# Recognizing the helices and loops of a DUF7344 protein with an antibody Fv

The target, a DUF7344 domain-containing protein, presents a site where nonpolar helical side chains lie among charged residues and exposed loop backbone. A binder must cover the nonpolar surface while finding partners for the polar groups it removes from water.

Target sequence: MDQTSANRMEAACSLLAESERRFLLYQLAGERSANLEDLIAQVAAWELDARADAIDKEVRQRVYVSLVHNHLPRLEDYDIIEYDLRSGDIVLAEGFEDIKPLLEQFRQTEAESELRERPPL

Starting antibody Fv: VH: QVQLQQSGGGLVQPGGSMKIFCAASGFTFSDYSMDWVRQSPEKGLEWVAEILKKELNSETYYAESVKGRFTITRDDSKSRMSLQMNSLRAEDTGIYYCSGFKRSRNYWGQGTTVTVSS VL: DIQLTQTPLSLPVSLGDQASISCRSSQSLQYYILAYGLHWYLQKPGQSPKLLIYKVSLRESGVPDRFSGSGSGTDFTLKISSVEAEDLGVYFCSQRYNGPTFGGGTKLEIK

This is the structural model for those sequences.
Amino acid sequence: MDQTSANRMEAACSLLAESERRFLLYQLAGERSANLEDLIAQVAAWELDARADAIDKEVRQRVYVSLVHNHLPRLEDYDIIEYDLRSGDIVLAEGFEDIKPLLEQFRQTEAESELRERPPL
Amino acid sequence: QVQLQQSGGGLVQPGGSMKIFCAASGFTFSDYSMDWVRQSPEKGLEWVAEILKKELNSETYYAESVKGRFTITRDDSKSRMSLQMNSLRAEDTGIYYCSGFKRSRNYWGQGTTVTVSS
Amino acid sequence: DIQLTQTPLSLPVSLGDQASISCRSSQSLQYYILAYGLHWYLQKPGQSPKLLIYKVSLRESGVPDRFSGSGSGTDFTLKISSVEAEDLGVYFCSQRYNGPTFGGGTKLEIK
Repeated sequence: MDQTSANRMEAACSLLAESERRFLLYQLAGERSANLEDLIAQVAAWELDARADAIDKEVRQRVYVSLVHNHLPRLEDYDIIEYDLRSGDIVLAEGFEDIKPLLEQFRQTEAESELRERPPL
Repeated sequence: QVQLQQSGGGLVQPGGSMKIFCAASGFTFSDYSMDWVRQSPEKGLEWVAEILKKELNSETYYAESVKGRFTITRDDSKSRMSLQMNSLRAEDTGIYYCSGFKRSRNYWGQGTTVTVSS
Repeated sequence: DIQLTQTPLSLPVSLGDQASISCRSSQSLQYYILAYGLHWYLQKPGQSPKLLIYKVSLRESGVPDRFSGSGSGTDFTLKISSVEAEDLGVYFCSQRYNGPTFGGGTKLEIK
């Protein structure tokens, strides 16, 4: 494995280590695109694990900051997505195909974990 | 091992009141949002009320058909939820299920029959 | 409010047949599906509903692989590749945007 391939693998693992970043990628993998406002709502709902009516402005603002100042720039740096904050459009870019197989393994593992009442590791 | 055990129910006259209960075991009750869902031949499965997990201050939500008449409460120290039903109507007749959820995990009680009839 | 409409209301089959049950939502679920899900339950006579499929296509533990779910937007499908006697009962789709709502049910019955 050459140095460039090793660096991209390490980057994929680092990108996928964050649960909030994995969740937003699951949405994008399914729809190939998303609107920022809808993505904020969906990430907030997933994190709270509660009905939409329970999501207030403070929760939405914290998610906005996390996406706009952390996750979206990080993903764009690795060519996973492209985004425009003015329109709110977010789309998959070519680098996504490099992380897609690993992301799917995370998706399957997390789904199984959600069903189990087990002590945390 | 997980169990939601329901109690209460029975026959009541229109305009009457009744309280039904749901006792939980085998999981950390305070982590779960809890619902009442009723079932009748006419309407199938119908959501009635929800009380959110402790972390979300146990906020309550009601279907329009029961708002103002029903009150959902929980006692996390006893792992128990209840539904106080006032001003009961014939259309409130059905089997009432308590249900808890966390992520995709969803548990149901055995059901309690409430019959509102003269 | 998101309404779920199931078809058919009754589905007579022979053992071993493929069965297909449709659930249509009144609004697109594309922005809600990962957080709130579209789920399938089976209720056998005298029992409470039991989860079969969650988040469109994921099988609950212990559910045989003859059950599969698919769909997106407003249209969702539950398929049973080879119906067995233990599959009889009423199937419901459900979503949880502002608490659970349910389809009207589909009764799977043998000839």

All structures and all effects on binding described here are computed rather than measured. Numbering is sequential along each chain, and residues without a heavy-chain or light-chain label belong to the target. Each variant is compared with the parent sequence, the best design up to that point.

## Heavy-chain R105T + light-chain Y36D

Heavy-chain Arg105 rests against Leu115, while light-chain Tyr36 covers Ala45, Arg51 and Ala52 and hydrogen-bonds to the Ala52 backbone. The pair is predicted to weaken binding greatly. No reliable pose emerges, but replacing a well-packed ring with a carboxylate is plausibly costly.

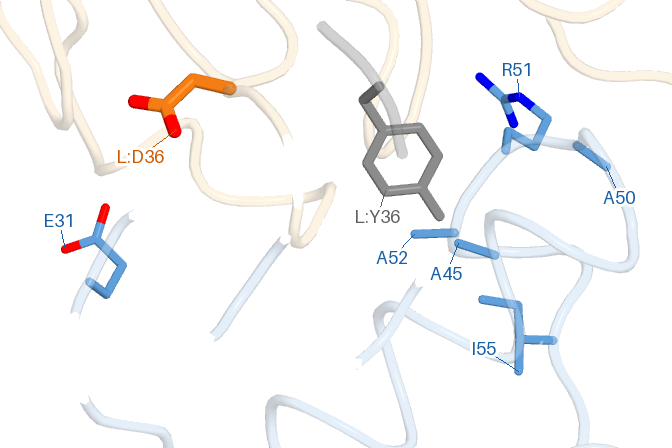
Light-chain Y36D overlaid on the parent pose near Ala45, Arg51 and Ala52, with the old side chain gray, the new one orange and target residues blue. Dashes in these pictures mark polar contacts in a single prediction; the text goes by what most predictions agree on, which may be fewer bonds.

## Heavy-chain R105Y + light-chain A35N

Heavy-chain Arg105 touches Leu115, and light-chain Ala35 sits against helical Ala45 and Trp46. The calculation strongly disfavors this variant and cannot place it with confidence. A polar amide may suit that nonpolar patch poorly.

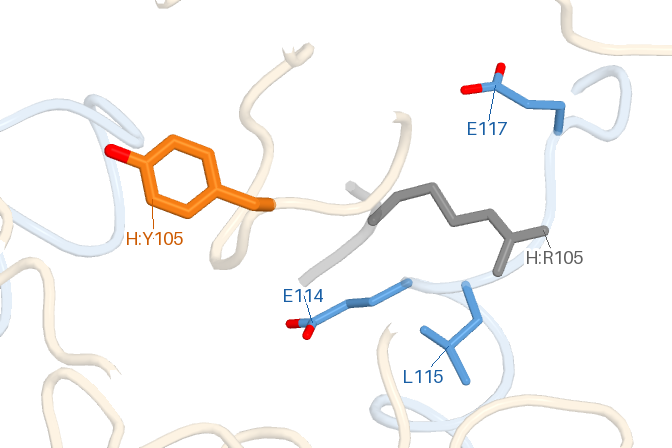
Heavy-chain R105Y overlaid on the parent pose near Glu114, Leu115 and Glu117.

## Heavy-chain R103Y + light-chain N98I

Heavy-chain Arg103 bonds to the Trp46 backbone and contacts Asp49 and Glu114; light-chain Asn98 hydrogen-bonds along the loop from Arg51 to Asp53. The modelled interaction gets much weaker. In a shifted pose, tyrosine reaches Glu117 but misses Trp46, and isoleucine merely leans on Asp53. The lost hydrogen bonds are a likely cause.

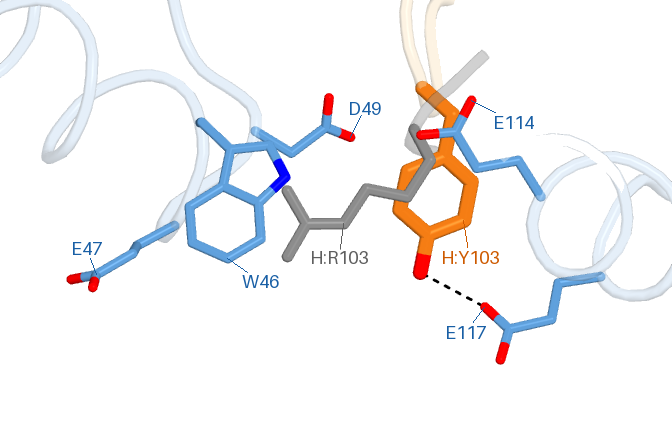
Heavy-chain R103Y with Trp46, Asp49, Glu114 and Glu117.

## Heavy-chain Y32D + light-chain A35L

Heavy-chain Tyr32 grazes Glu117, and light-chain Ala35 meets Ala45 and Trp46. Predicted binding weakens sharply, leaving no dependable pose. Aspartate could repel Glu117, or leucine could fit badly against the helix; the two effects cannot be separated.

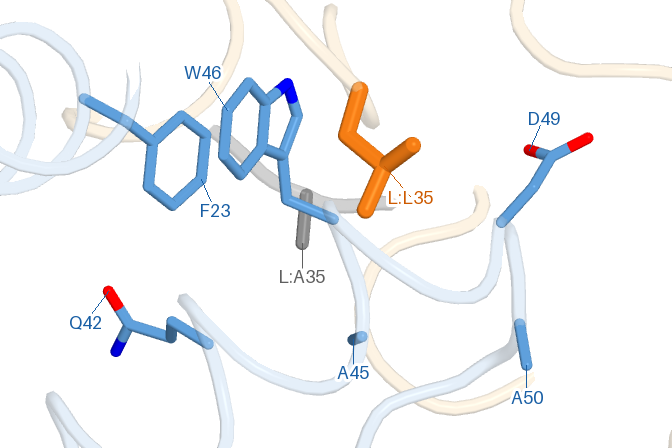
Light-chain A35L with Phe23, Ala45 and Trp46.

## Heavy-chain R103G + light-chain I33L

Heavy-chain Arg103 spans Trp46, Asp49 and Glu114, whereas light-chain Ile33 only brushes Gln42. The variant is disfavored by the calculation. Glycine keeps just its backbone bond to Asp49, and leucine finds no steady contact. Losing the arginine's reach across the site probably matters.

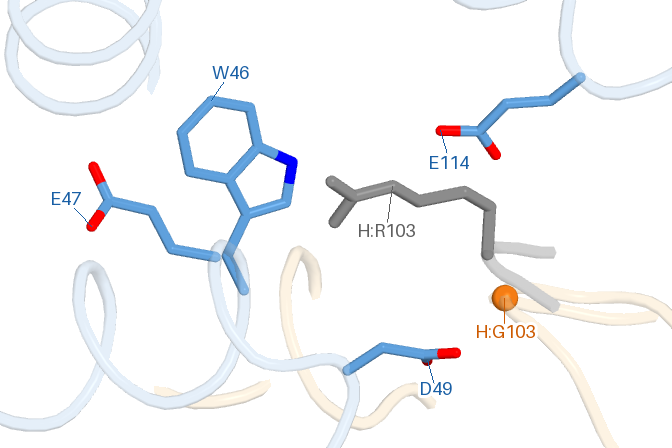
Heavy-chain R103G with Trp46, Asp49 and Glu114.

## Light-chain A35G + E60G

Light-chain Ala35 contacts Ala45 and Trp46, and light-chain Glu60 lies against Leu115. With two glycines, the modelled interaction becomes far weaker and its geometry uncertain. Removing these side chains may both sacrifice packing and loosen the antibody's loops.

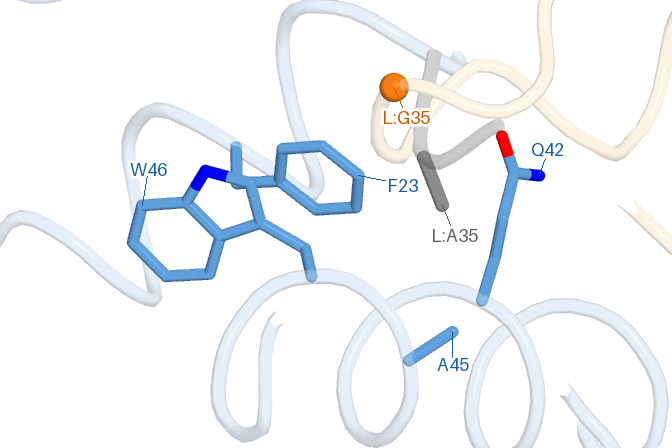
Light-chain A35G overlaid on the parent pose near Ala45 and Trp46.

## Light-chain Q30T + Y54W

Light-chain Gln30 contacts Gln27 and Glu31; light-chain Tyr54, in the framework, touches Leu115 and bonds to the Ala111 backbone. These mutations are predicted to weaken binding substantially. The pose shifts, bringing threonine to Gly30 and tryptophan to Glu114 and Leu115. Both positions lose their hydrogen bonds, perhaps because the larger ring displaces the target.

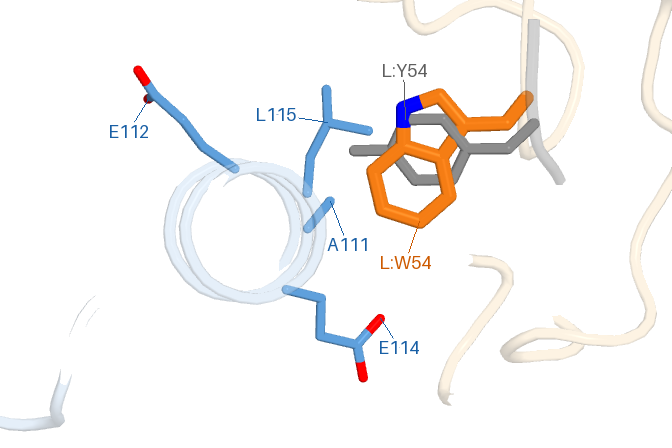
Light-chain Y54W with Ala111, Glu114 and Leu115.

## Heavy-chain R105Y + light-chain N98T

Heavy-chain Arg105 meets Leu115, while light-chain Asn98 bonds to Arg51, Ala52 and Asp53. The calculation heavily disfavors the combination. In an altered pose, tyrosine bonds to the backbone of Glu117 and Arg118, but threonine scarcely reaches Arg51. The new bonds apparently cannot replace the asparagine's network.

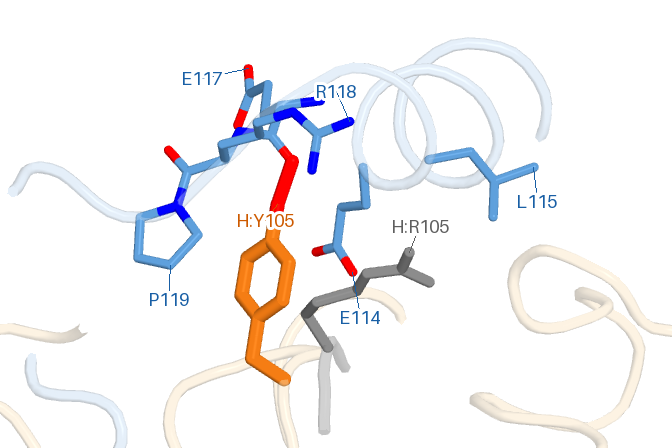
Heavy-chain R105Y with Leu115, Glu117, Arg118 and Pro119.

## Light-chain Y54A + Y97I

Light-chain Tyr54 contacts Ala111 and Leu115, and light-chain Tyr97 rests on Ala52, sharing a backbone-to-backbone hydrogen bond with it. The pair is predicted to strengthen binding, and both mutations enter the parent sequence.

Alanine makes no steady contact, while isoleucine keeps the backbone bond, which needs no aromatic ring. Elsewhere some contacts with Arg51 and Gln27 disappear, but heavy-chain Phe27 reaches Glu117 and heavy-chain Arg105 engages Arg116. Less bulk may let this target segment settle against the heavy chain, though neither mutation can be credited alone.

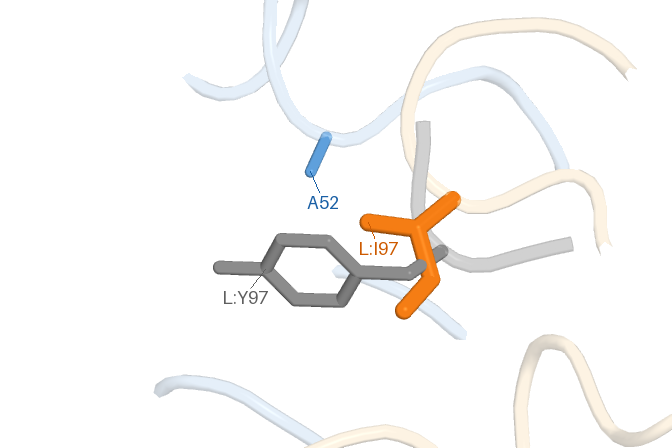
Light-chain Y97I with Ala52.

## Heavy-chain L52V + light-chain I33T

Heavy-chain Leu52 lies against Arg51, and light-chain Ile33 now bonds to Gln42 through its backbone. The modelled interaction gets far weaker. Valine only skims Arg51, and threonine has no lasting contact. The shorter valine may leave the target arginine poorly supported.

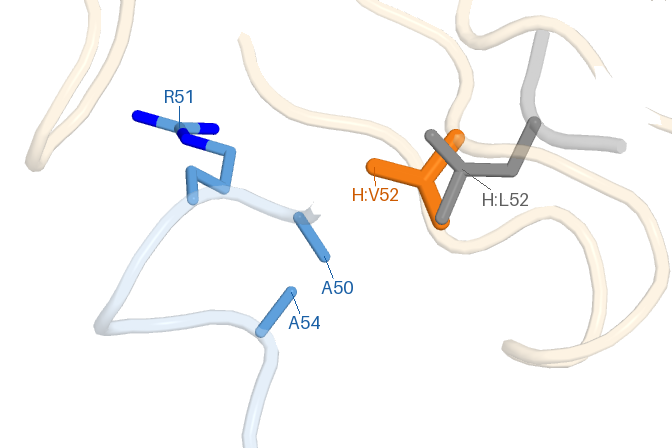
Heavy-chain L52V with Ala50, Arg51 and Ala54.

## Heavy-chain Y32P + L56F

In this parent sequence, heavy-chain Tyr32 hydrogen-bonds to Glu117 and heavy-chain Leu56 touches Leu48. The variant is strongly disfavored by the calculation, with no trustworthy pose. Proline removes the hydroxyl and may distort its loop, while phenylalanine could crowd Leu48.

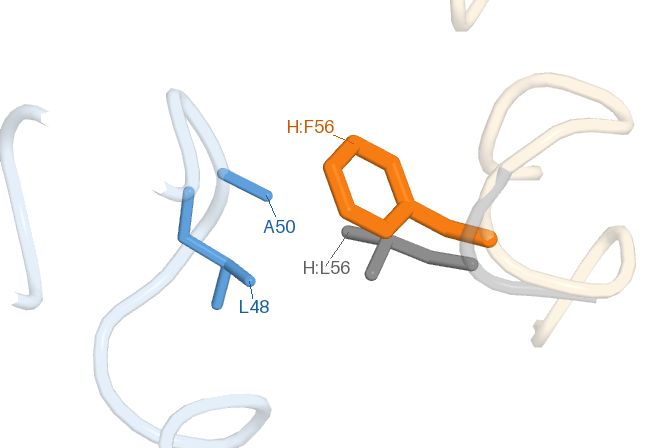
Heavy-chain L56F overlaid on the parent pose near Leu48 and Ala50.

## Heavy-chain Y32S + light-chain Y36T

Heavy-chain Tyr32 engages Glu117; light-chain Tyr36 covers Ala45 and the nearby loop, bonding to the backbone of Ala50 and Ala52. Predicted binding is much weaker, and the pose is unresolved. Both replacements retain a hydroxyl but probably lack the ring's reach and packing surface.

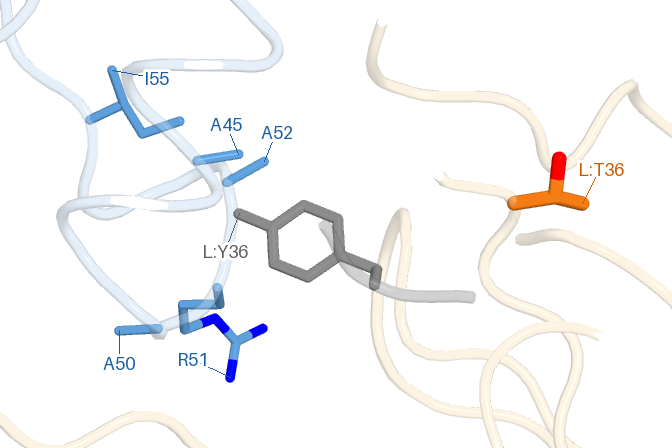
Light-chain Y36T overlaid on the parent pose near Ala45, Ala50, Arg51 and Ala52.

## Heavy-chain R105L + light-chain A35I

Heavy-chain Arg105 now forms a salt bridge with Glu117 and bonds to the backbone of Glu114 and Arg116. Light-chain Ala35 touches Ala45 and Trp46, with a backbone bond to Gln42. The calculation favors this variant, which becomes the parent sequence.

Leucine gives up the polar bonds but stays against Leu115, Arg116 and Glu117. Isoleucine extends its position's packing to Phe23 and Gln42, plausibly filling the nonpolar patch more completely. The earlier leucine there differed in both branching and companion mutation, so a specific preference for isoleucine remains unproven.

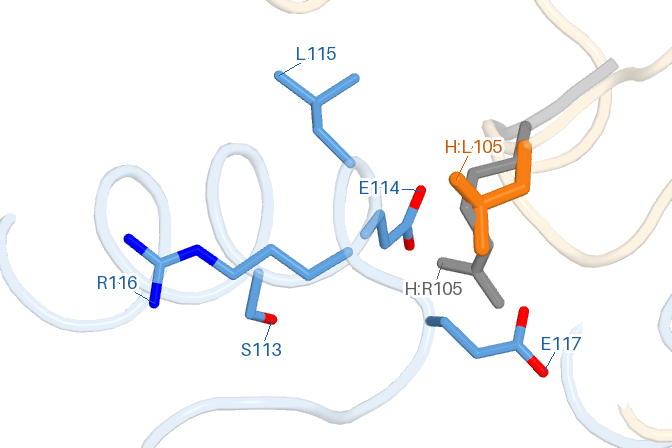
Heavy-chain R105L with Glu114, Leu115, Arg116 and Glu117.

## Heavy-chain L52E + Y107H

Heavy-chain Leu52 supports Arg51, and heavy-chain Tyr107 lightly touches Glu117. The mutations are predicted to weaken binding greatly, and no reliable pose results. Although glutamate might attract Arg51, heavy-chain Glu50 already pairs with it, so a second acid may crowd like charges while removing nonpolar contact.

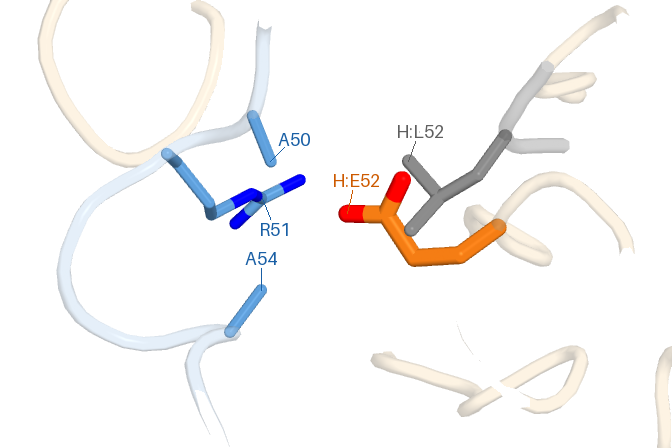
Heavy-chain L52E with Ala50, Arg51 and Ala54.

## Heavy-chain L56F + light-chain Y31N

Heavy-chain Leu56 contacts Leu48, while light-chain Tyr31 packs against and hydrogen-bonds to Asp38 and Gln42. The modelled interaction weakens sharply, without a settled pose. Both variants carrying this phenylalanine fare poorly, which suggests a poor fit but does not isolate it.

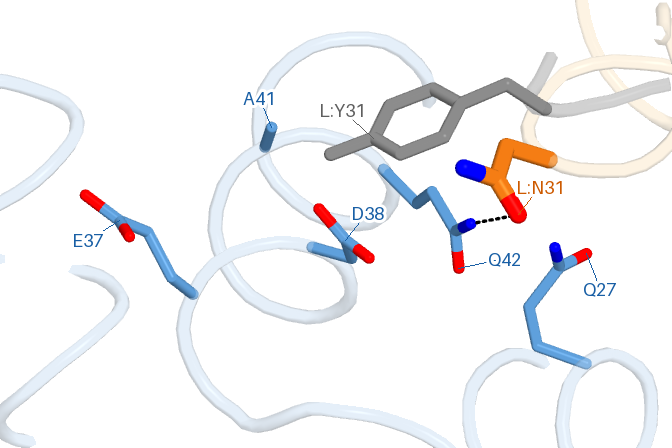
Light-chain Y31N with Gln27, Asp38 and Gln42.

## Heavy-chain Y32G + light-chain L58V

Heavy-chain Tyr32 bonds to Glu117, and light-chain Leu58 rests on Ala111. The calculation strongly disfavors the pair. The new contacts are uncertain, but shortening both side chains may withdraw support from this end of the target.

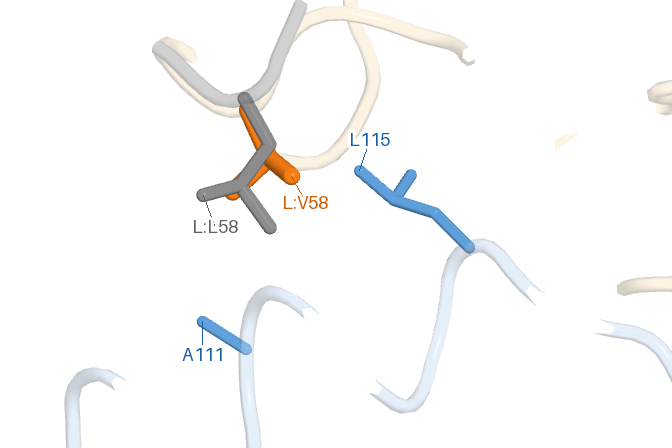
Light-chain L58V overlaid on the parent pose near Ala111 and Leu115.

## Heavy-chain S104A + light-chain Y31D

Heavy-chain Ser104 hydrogen-bonds to Glu114, and light-chain Tyr31 engages Asp38 and Gln42. Predicted binding is essentially unchanged, so the parent sequence is kept. Alanine bonds to Glu114 through its backbone and touches Leu115, while the aspartate's backbone bonds to Gln27 and Gln42. These contacts may offset those lost.

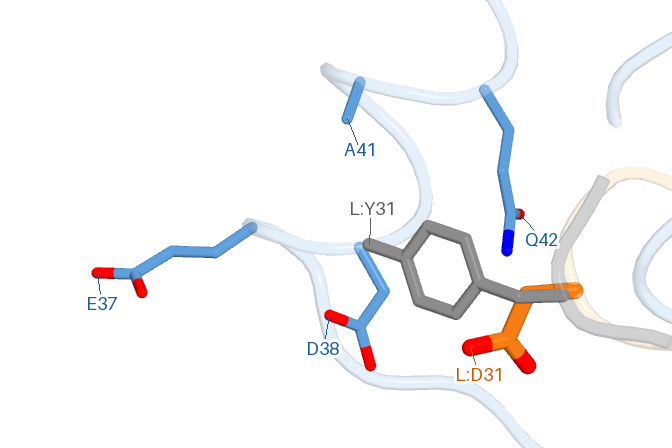
Light-chain Y31D with Asp38 and Gln42.

## The resulting design

The best design carries heavy-chain R105L with light-chain A35I + Y54A + Y97I. Its interface is confidently modelled, and it is predicted to bind far more strongly than the starting Fv.

Final sequence: VH: QVQLQQSGGGLVQPGGSMKIFCAASGFTFSDYSMDWVRQSPEKGLEWVAEILKKELNSETYYAESVKGRFTITRDDSKSRMSLQMNSLRAEDTGIYYCSGFKRSLNYWGQGTTVTVSS VL: DIQLTQTPLSLPVSLGDQASISCRSSQSLQYYILIYGLHWYLQKPGQSPKLLIAKVSLRESGVPDRFSGSGSGTDFTLKISSVEAEDLGVYFCSQRINGPTFGGGTKLEIK

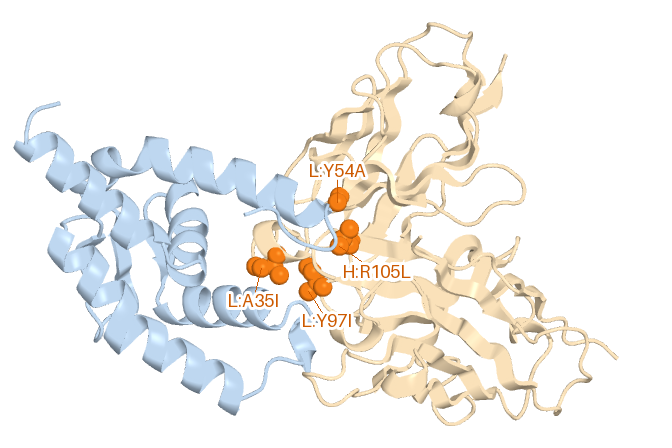
The final complex, with the target pale blue, the binder pale orange and side chains that differ from the start as orange spheres.

## What this target asks of a binder

Because mutations come in pairs, preferences at single positions are inferences. Around the target loop from Asp49 to Asp53, the predictions favor hydrogen bonds backed by packing: aromatic light-chain Tyr36, the amide of light-chain Asn98 and the long side chain of heavy-chain Arg103. Arg51 takes an acidic partner, heavy-chain Glu50, and a nonpolar one, heavy-chain Leu52.

On the helices, the favored design uses aliphatic groups, with light-chain Leu34 and Ile35 against Phe23 and heavy-chain Leu56 against Leu48. From Glu114 to Glu117, it combines a salt bridge from light-chain Lys55, packing from heavy-chain Leu105 and a hydrogen bond from heavy-chain Tyr32. Light-chain positions 31 and 97 and heavy-chain position 104 appear more tolerant when backbone bonds remain available.

The predictions favor alanine over tryptophan at light-chain position 54. They argue against shortening light-chain Tyr36 or heavy-chain Tyr32, giving up the hydrogen bonds of light-chain Asn98, adding an acid at heavy-chain position 52, or placing phenylalanine at heavy-chain position 56.